A nanobody against a DUF192 domain-containing protein from Acidimicrobiales

The starting design was a 118-residue nanobody (VHH), modelled against a DUF192 domain-containing protein from Acidimicrobiales, possibly a single domain of it. All structures and effects on binding here were computed, and none was measured. Residues are numbered sequentially along each chain, not by an antibody scheme.

Target sequence: MALVPWLVRNGDVLASVETAATHRERRRGLIGRDPLDGVLRMRARSVHTFGMRVPIDVVTCVPTGASGYRVARVLTVVPRRVTRPSLTASVVFEAEAGSFRRWDVRAGDRLEVRGDD

Starting nanobody: EVQLVESGGGLVQPGGSLRLSCAASDYTSSIRITGWYRQAPGKGREFVAAINRSGNALYADSVKGRFTISRDNSKNTVYLQMNSLRAEDTAVYYCAASTYDNPKFSYWGQGTQVTVSS

This is the structural model for those sequences.
Amino acid sequence: MALVPWLVRNGDVLASVETAATHRERRRGLIGRDPLDGVLRMRARSVHTFGMRVPIDVVTCVPTGASGYRVARVLTVVPRRVTRPSLTASVVFEAEAGSFRRWDVRAGDRLEVRGDD
Amino acid sequence: EVQLVESGGGLVQPGGSLRLSCAASDYTSSIRITGWYRQAPGKGREFVAAINRSGNALYADSVKGRFTISRDNSKNTVYLQMNSLRAEDTAVYYCAASTYDNPKFSYWGQGTQVTVSS
């Protein structure tokens, strides 16, 4: 049985979380991965989509503790783009395009990752 | 419309086991996350466990190691195996679901009573 962390907002369970922990994983993001049933978390101030074939959704966050985050921006990024680096938002969640809209994630939201042991 | 029906509740002694089932209607391809919540008398509704389409699970700390959530895609059913039951697990257990079009847990079953008593 695989236990993974989950992205939660105000008690609402949004998605399971995979973490890109290595430098290579952070550089690649969703490139070459199978479709996610959740979100990909990485420490990053900028996201690129070179090598992607479809748009992705990106949420940039400011960490607010060990497992807490405040949403700074919610973006849909088309292929072959690089986002502007952020001075304050140092964590990114990536998902299939449309995901964060469907989950009604907005700038200013407070998110938590539970089960992140 | 997603319809959820819980079953499997009952009376059990401390240390015993029960298996709850949550059957979904014909629109299971729209369900993203199925979860279990519980409500004890005089208390608010408490998260218990959730599972996504890939089988990844989340548990409340109070039930980790004792409860297991699983899904059977062929039957459109999610199960909650509850082992090592304690008196504090006594509650009405509700199945809930979120969908692509409605991401909050907007669909709820009617609840099934679990009573743990010696």
């Amino acid at each position: 049985m695989a236990l993974v962390p989950w992205l939660v907002r105000n008690g609402d369970v949004l998605a399971s979380v995979e973490t890109a922990a290595t430098h290579r994983e952070r550089r690649r993001g969703l490139i070459g991965r199978d479709p996610l049933d959740g979100v990909l978390r990485m420490r990053a101030r900028s996201v690129h989509t070179f090598g992607m074939r479809v748009p992705i959704d990106v949420v940039t966050c400011v960490p607010t503790g060990a497992s807490g985050y405040r949403v700074a921006r919610v973006l849909t990024v088309v292929p072959r783009r690089v986002t502007r680096p952020s001075l304050t938002a140092s964590v990114v969640f990536e998902a299939e395009a449309g995901s964060f809209r469907r989950w009604d994630v907005r700038a200013g939201d407070r998110l938590e990752v539970r089960g992140d042991d | 419309e997603v319809q959820l029906v819980e079953s499997g509740g009952g009376l059990v002694q401390p240390g015993g086991s029960l298996r709850l089932s949550c059957a979904a209607s014909d629109y299971t391809s729209s369900i993203r996350i199925t979860g279990w919540y519980r409500q004890a008398p005089g208390k608010g509704r408490e998260f218990v466990a959730a599972i996504n389409r890939s089988g990844n699970a989340l548990y409340a700390d109070s039930v980790k190691g004792r409860f297991t959530i699983s899904r059977d895609n062929s039957k459109n059913t999610v199960y909650l195996q509850m082992n090592s039951l304690r008196a504090e697990d006594t509650a009405v257990y509700y199945c809930a679901a979120s969908t692509y079009d409605n991401p909050k847990f907007s669909y709820w079953g009617q609840g099934t009573q679990v009573t743990v008593s010696s």

The nanobody sat across the target's N-terminal strands, a loop carrying Asp37, and a helix carrying Arg102 and Trp103. Its CDR2 made the most extensive contact, running from the target's Asp37 past Ser16, Trp6 and Val13 to the N-terminus. CDR1 reached the target's Trp6, Leu14 and Trp103, framework Phe47 rested on its Val13, and CDR3 lay against its helix. Each candidate was built from and compared with the incumbent, the best design up to that point.

1. Tyr59Thr/Pro103Leu appeared highly detrimental to predicted binding and was dropped. In CDR2, Tyr59 had rested on the target's Met1 and Leu3, while Pro103 in CDR3 had lain against its Arg102 and Trp103. The candidate could not be placed reliably. Threonine has less reach than tyrosine, and leucine lacks the ring that restrains a loop, so either substitution could have been responsible.

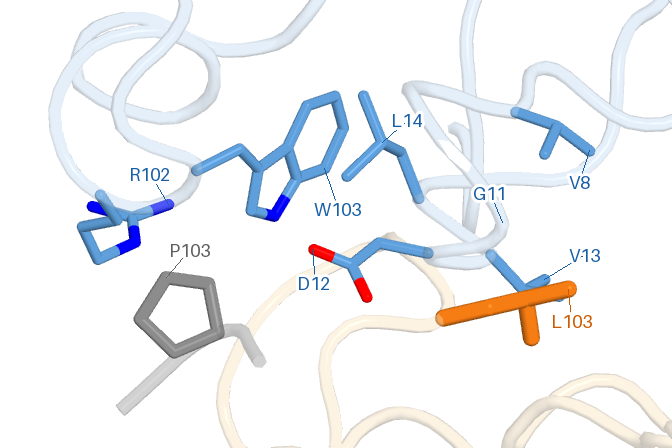
Pro103Leu laid onto the earlier pose near target Val13, Arg102 and Trp103, with the old side chain gray, the new one orange and target residues blue. In every panel, a dashed line is a polar contact in that particular model; the text counts only contacts that most of the models share.

2. Our calculations indicated that Ile33Val/Pro103Asp strongly disfavored complex formation, leaving the starting design in place. Ile33 in CDR1 had packed against the target's Trp6, and no dependable pose emerged for the candidate. Valine shortened that hydrophobic side chain, while aspartate put a charge where proline had met the target's Trp103. Two large setbacks now shared the loss of Pro103, suggesting that it mattered, although neither isolated it.

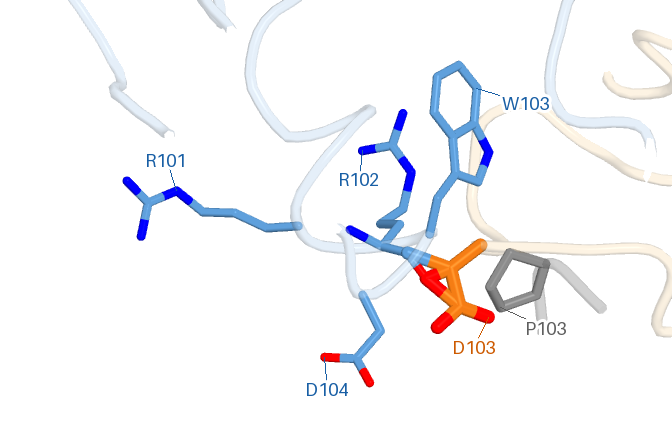
Pro103Asp beside target Arg101, Arg102, Trp103 and Asp104.

3. With Tyr59Lys, the binder was expected to stick about as tightly as before, and the incumbent stayed. Lysine kept the contact with the target's Leu3, plausibly through its aliphatic stem, but lost Met1. Nearby, the binder's Ala57 gained a backbone-to-backbone hydrogen bond with the target's Val4. An aromatic ring therefore seemed dispensable here, which cast more suspicion on Pro103Leu in candidate 1, though threonine need not behave like lysine.

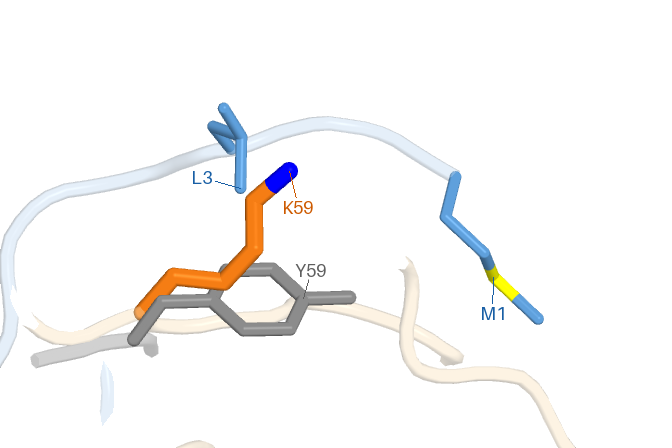
Tyr59Lys with target Met1 and Leu3.

4. Ser54Lys/Lys104Tyr weakened predicted binding and was not kept. Ser54 in CDR2 had hydrogen-bonded to the target's Asp37 through both backbone and side chain, whereas Lys104 in CDR3 had only grazed its Arg9 and Asp12. The candidate's position on the target was uncertain. Losing the serine hydroxyl or the positive charge near the target's Asp12 may have contributed, but the two effects could not be separated.

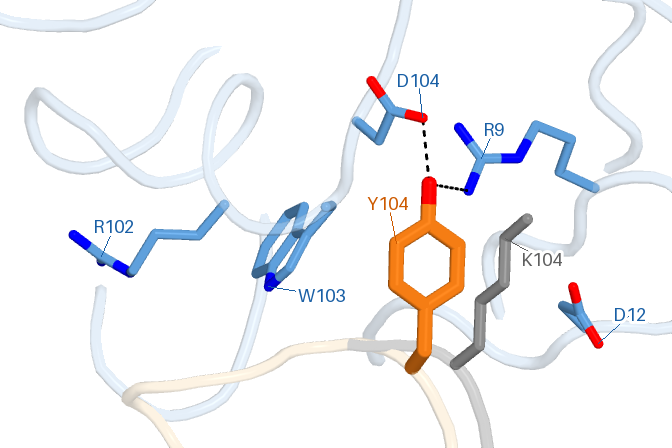
Lys104Tyr with target Arg9, Asp12, Arg102 and Trp103.

5. Asn52Ala was a computed regression from the incumbent and was set aside. This CDR2 asparagine had fitted against the target's Trp6 and Asp37 and hydrogen-bonded to its Ser16. With alanine, no trustworthy complex was obtained. Since this was a single substitution, the side chain itself evidently mattered, probably because a methyl group can neither fill the same space nor form the hydrogen bond.

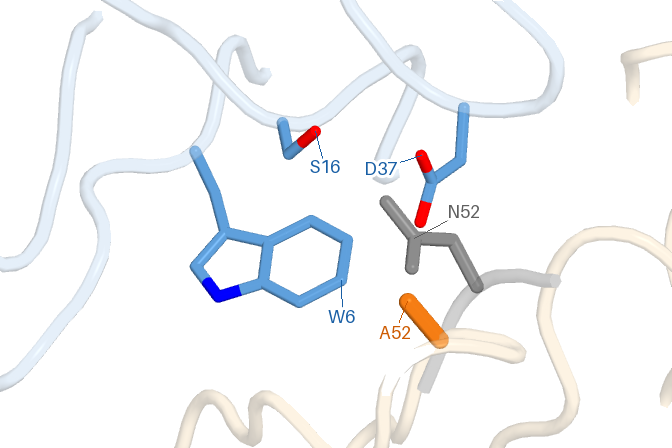
Asn52Ala among target Trp6, Ser16 and Asp37.

6. Arg53Tyr/Ser54His appeared detrimental to modelled binding and was discarded. Both original CDR2 residues had packed against the target's Asp37 and hydrogen-bonded to it through their backbones. The candidate did not settle into a reliable pose. Two adjacent rings may have disturbed the turn presenting those backbone groups, and the pair also removed a positive charge and a hydroxyl from beside the carboxylate.

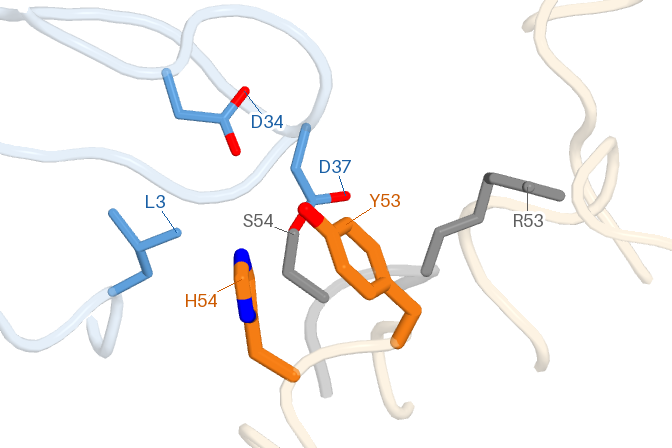
Arg53Tyr/Ser54His near target Leu3, Asp34 and Asp37.

7. The calculations indicated that Arg53Glu/Pro103Leu strongly disfavored the complex, so neither substitution was retained. No credible placement was found. Glutamate reversed the charge of a residue that had lain against the target's Asp37, which could cause repulsion. However, Pro103Leu had already been part of one large setback, so the charge reversal could not be blamed on this evidence.

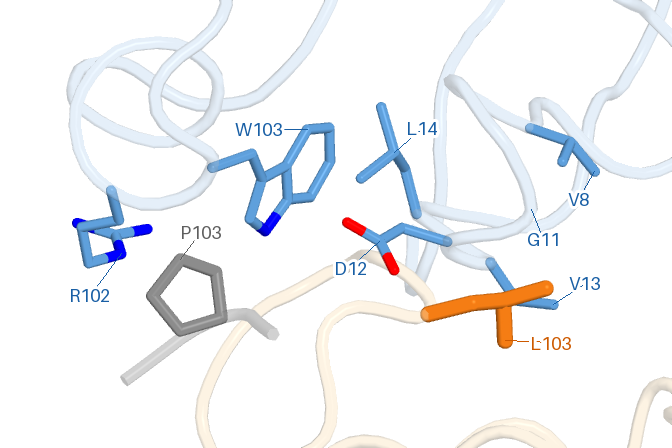
Pro103Leu laid onto the earlier pose near target Val13, Leu14, Arg102 and Trp103.

8. Arg32Lys/Tyr59Ser was predicted to make the binder stick less tightly and was rejected. Arg32 in CDR1 had hydrogen-bonded to the backbone of the target's Leu14 and packed against its Trp103. The candidate's pose was unresolved. Lysine preserves charge but lacks the flat guanidinium group suited to that double role. Serine may also have been too short to reach the target's Leu3, as tyrosine and lysine had done from position 59.

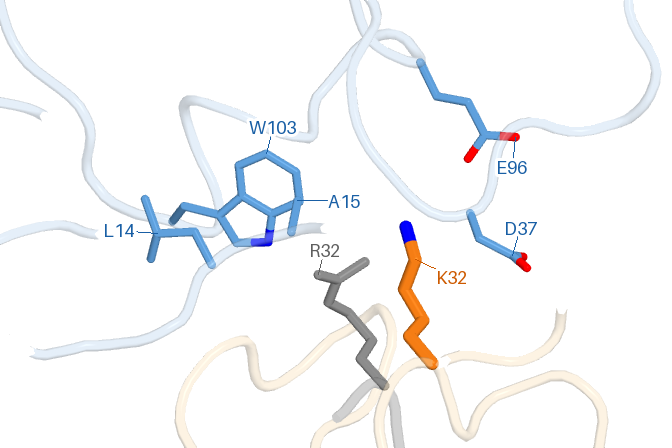
Arg32Lys with target Leu14, Ala15, Asp37 and Trp103.

9. Asn52Asp strengthened predicted binding and became the incumbent. Aspartate, nearly the same shape as asparagine, kept the packing against the target's Trp6 and Asp37 and the hydrogen bond to Ser16. The binder's Asn56 also began to pack against and hydrogen-bond to that serine. The gain came despite a like charge close to the target's Asp37, perhaps because a better organized polar network around Ser16 outweighed the repulsion.

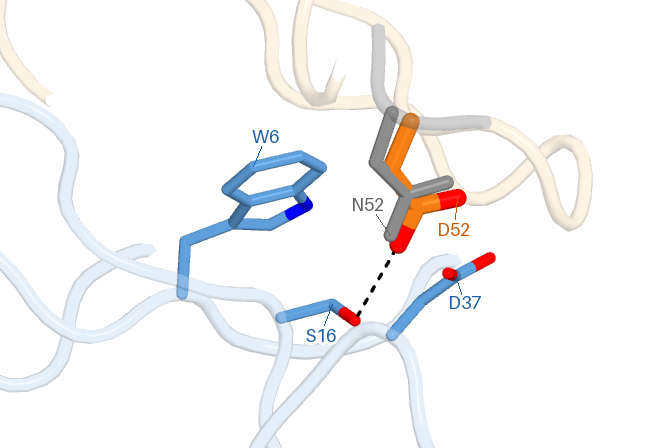
Asn52Asp among target Trp6, Ser16 and Asp37.

10. Asn56Glu/Leu58Lys was a large computed regression, and the Asp52 design remained the incumbent. In CDR2, Asn56 had contacted the target's Val4 and Ser16, and Leu58 had covered its Trp6 and Val13. The candidate could not be positioned with any certainty. Glutamate may have disrupted the network at the target's Ser16, while lysine brought a charge onto a hydrophobic patch. Either could account for the loss.

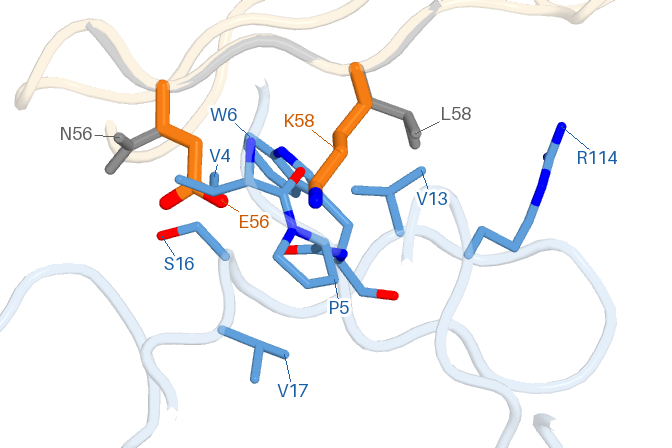
Asn56Glu/Leu58Lys laid onto the earlier pose near target Val4, Trp6, Val13, Ser16 and Arg114.

11. Ser54Arg/Leu58Phe appeared inconsequential for predicted binding and was not adopted. Phenylalanine kept leucine's contacts with the target's Trp6 and Val13 and extended to Val8 and Arg114. Arginine, however, gave up the backbone hydrogen bond to the target's Asp37 and only brushed that residue and Leu36. The binder's Asn56 also lost hold of the target's Ser16. A gain in packing may have been cancelled by these polar losses.

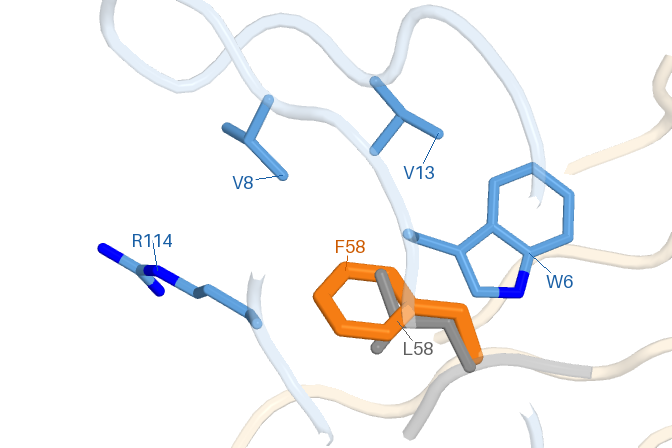
Leu58Phe with target Trp6, Val8, Val13 and Arg114.

12. Our calculations indicated that Ile33Arg/Ser54Pro strongly disfavored association, and the incumbent was unchanged. No reliable binding mode emerged. Arginine placed a long, charged side chain where isoleucine had packed against the target's Trp6. Proline has no backbone NH, so it could not donate serine's hydrogen bond to the target's Asp37. That bond had also been lost in candidate 11 without a net penalty, so its absence was probably not the whole explanation.

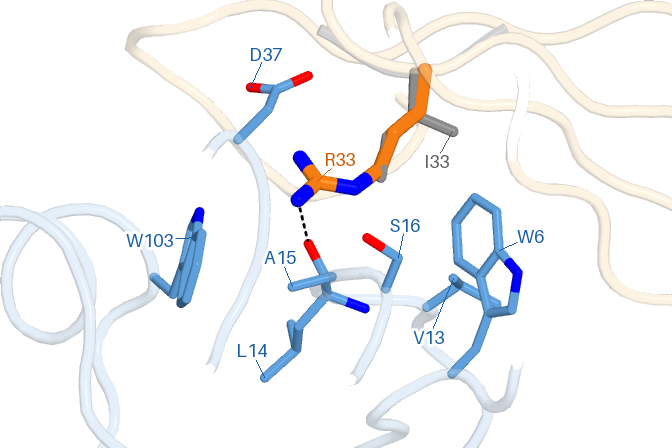
Ile33Arg with target Trp6, Val13, Leu14, Ser16 and Trp103.

13. Asp52Gly was expected to make the binder stick far less tightly, so aspartate stayed. Glycine removed the side chain that had bonded to the target's Ser16 and packed against Trp6 and Asp37, and the pose became uncertain. It may also have loosened CDR2. As with alanine, the position seemed to need a compact polar side chain, and relieving the like-charge contact did not compensate.

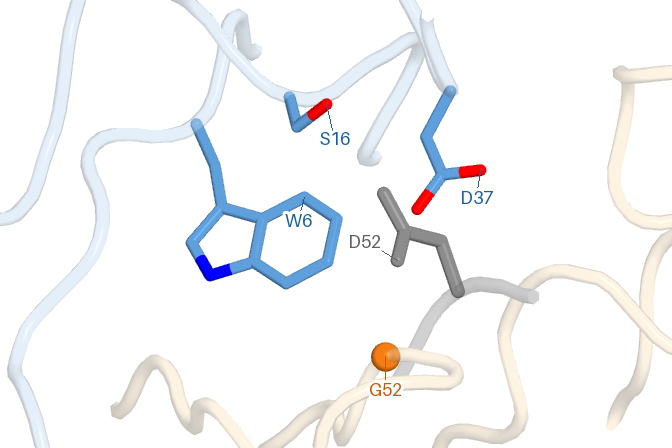
Asp52Gly among target Trp6, Ser16 and Asp37.

14. Ser98Lys/Asn102Ser strengthened modelled binding and was carried forward alongside Asp52. Neither original CDR3 residue had made lasting contact with the target. Lys98 now formed a salt bridge with the target's Asp12 and a hydrogen bond to the backbone of Val13, and the binder's Phe105 came to rest on that valine. Ser102 still made no persistent contact. The long, positive side chain was thus the likelier source of the gain, although it was not tested alone.

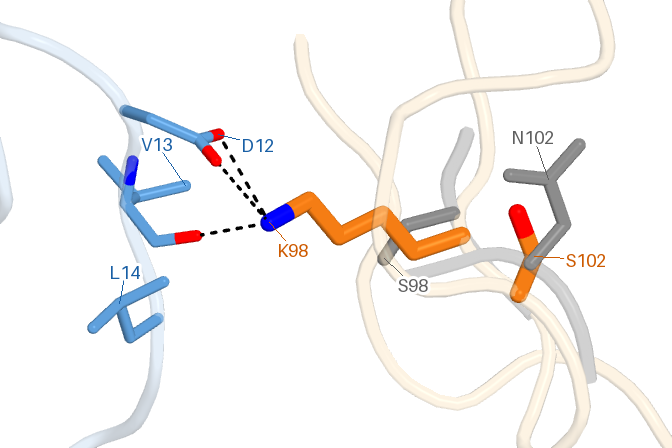
Ser98Lys/Asn102Ser with target Asp12, Val13 and Leu14.

15. Leu58Thr/Lys98Tyr was a predicted step back from the incumbent and was dropped. Tyrosine kept a hydrogen bond to the backbone of the target's Val13 but, being uncharged, lost the salt bridge to Asp12. Threonine still touched the target's Trp6, which had been leucine's only partner in the incumbent. The missing salt bridge was the clearest change, though the smaller, more polar residue at position 58 may have added to the cost.

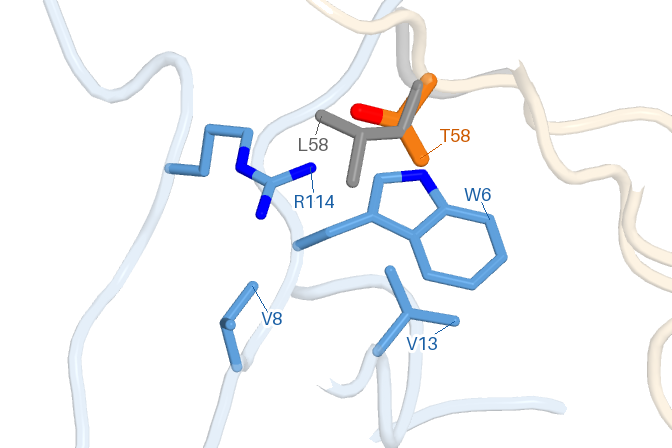
Leu58Thr with target Trp6, Val8, Val13 and Arg114.

16. Leu58Phe/Ser102Asn appeared beneficial to predicted binding and became the incumbent. Where leucine had reached only the target's Trp6, phenylalanine also covered Val8, Val13 and Arg114. The restored Asn102 merely skimmed the target's Arg102, and the binder's Tyr100 gained a hydrogen bond to the target's Asp37. The broader aromatic packing, seen also in candidate 11 but now with Ser54 intact, was the probable cause, though the pair was not separated.

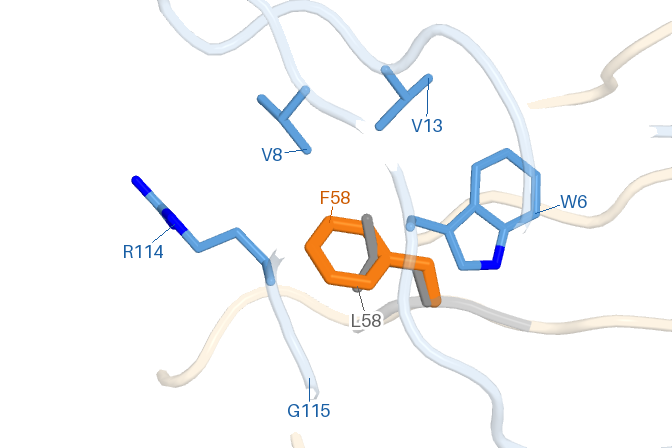
Leu58Phe with target Trp6, Val8, Val13, Arg114 and Gly115.

Candidate 16 was the best design overall, differing from the start by Asn52Asp/Leu58Phe/Ser98Lys. Its predicted binding was far better than that of the starting design, and its interface was modelled with confidence.

Final nanobody: EVQLVESGGGLVQPGGSLRLSCAASDYTSSIRITGWYRQAPGKGREFVAAIDRSGNAFYADSVKGRFTISRDNSKNTVYLQMNSLRAEDTAVYYCAAKTYDNPKFSYWGQGTQVTVSS

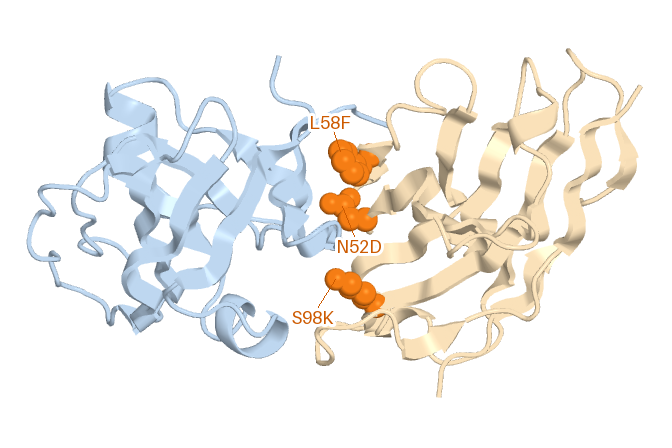
The final complex, with the target pale blue, the binder pale orange and the side chains that differ from the start as orange spheres.

For this target, the predictions favored hydrophobic cover over its strands, held in place by specific polar contacts. The target's Trp6 and Val13 were central, and were covered by the binder's Ile33, Phe47, Phe105 and Phe58, whose ring also reached Val8 and Arg114. A long, positive side chain at binder position 98 suited the target's Asp12 and Val13 backbone. The best-isolated preference was for a compact hydrogen-bonding residue at position 52, with aspartate ahead of asparagine, joining Asn56 at the target's Ser16.

The predictions also supported keeping the binder's Arg53 and Ser54 backbone bonds to the target's Asp37, and Arg32 and Pro103 against its Trp103, although that evidence came from paired substitutions. Position 59 accepted lysine in place of tyrosine. The clearest thing to avoid was trimming position 52 to alanine or glycine. With less certainty, the calculations argued against charged residues at positions 33 and 58, uncharged ones at 98, and any replacement of Pro103, since every candidate lacking that proline fared far worse.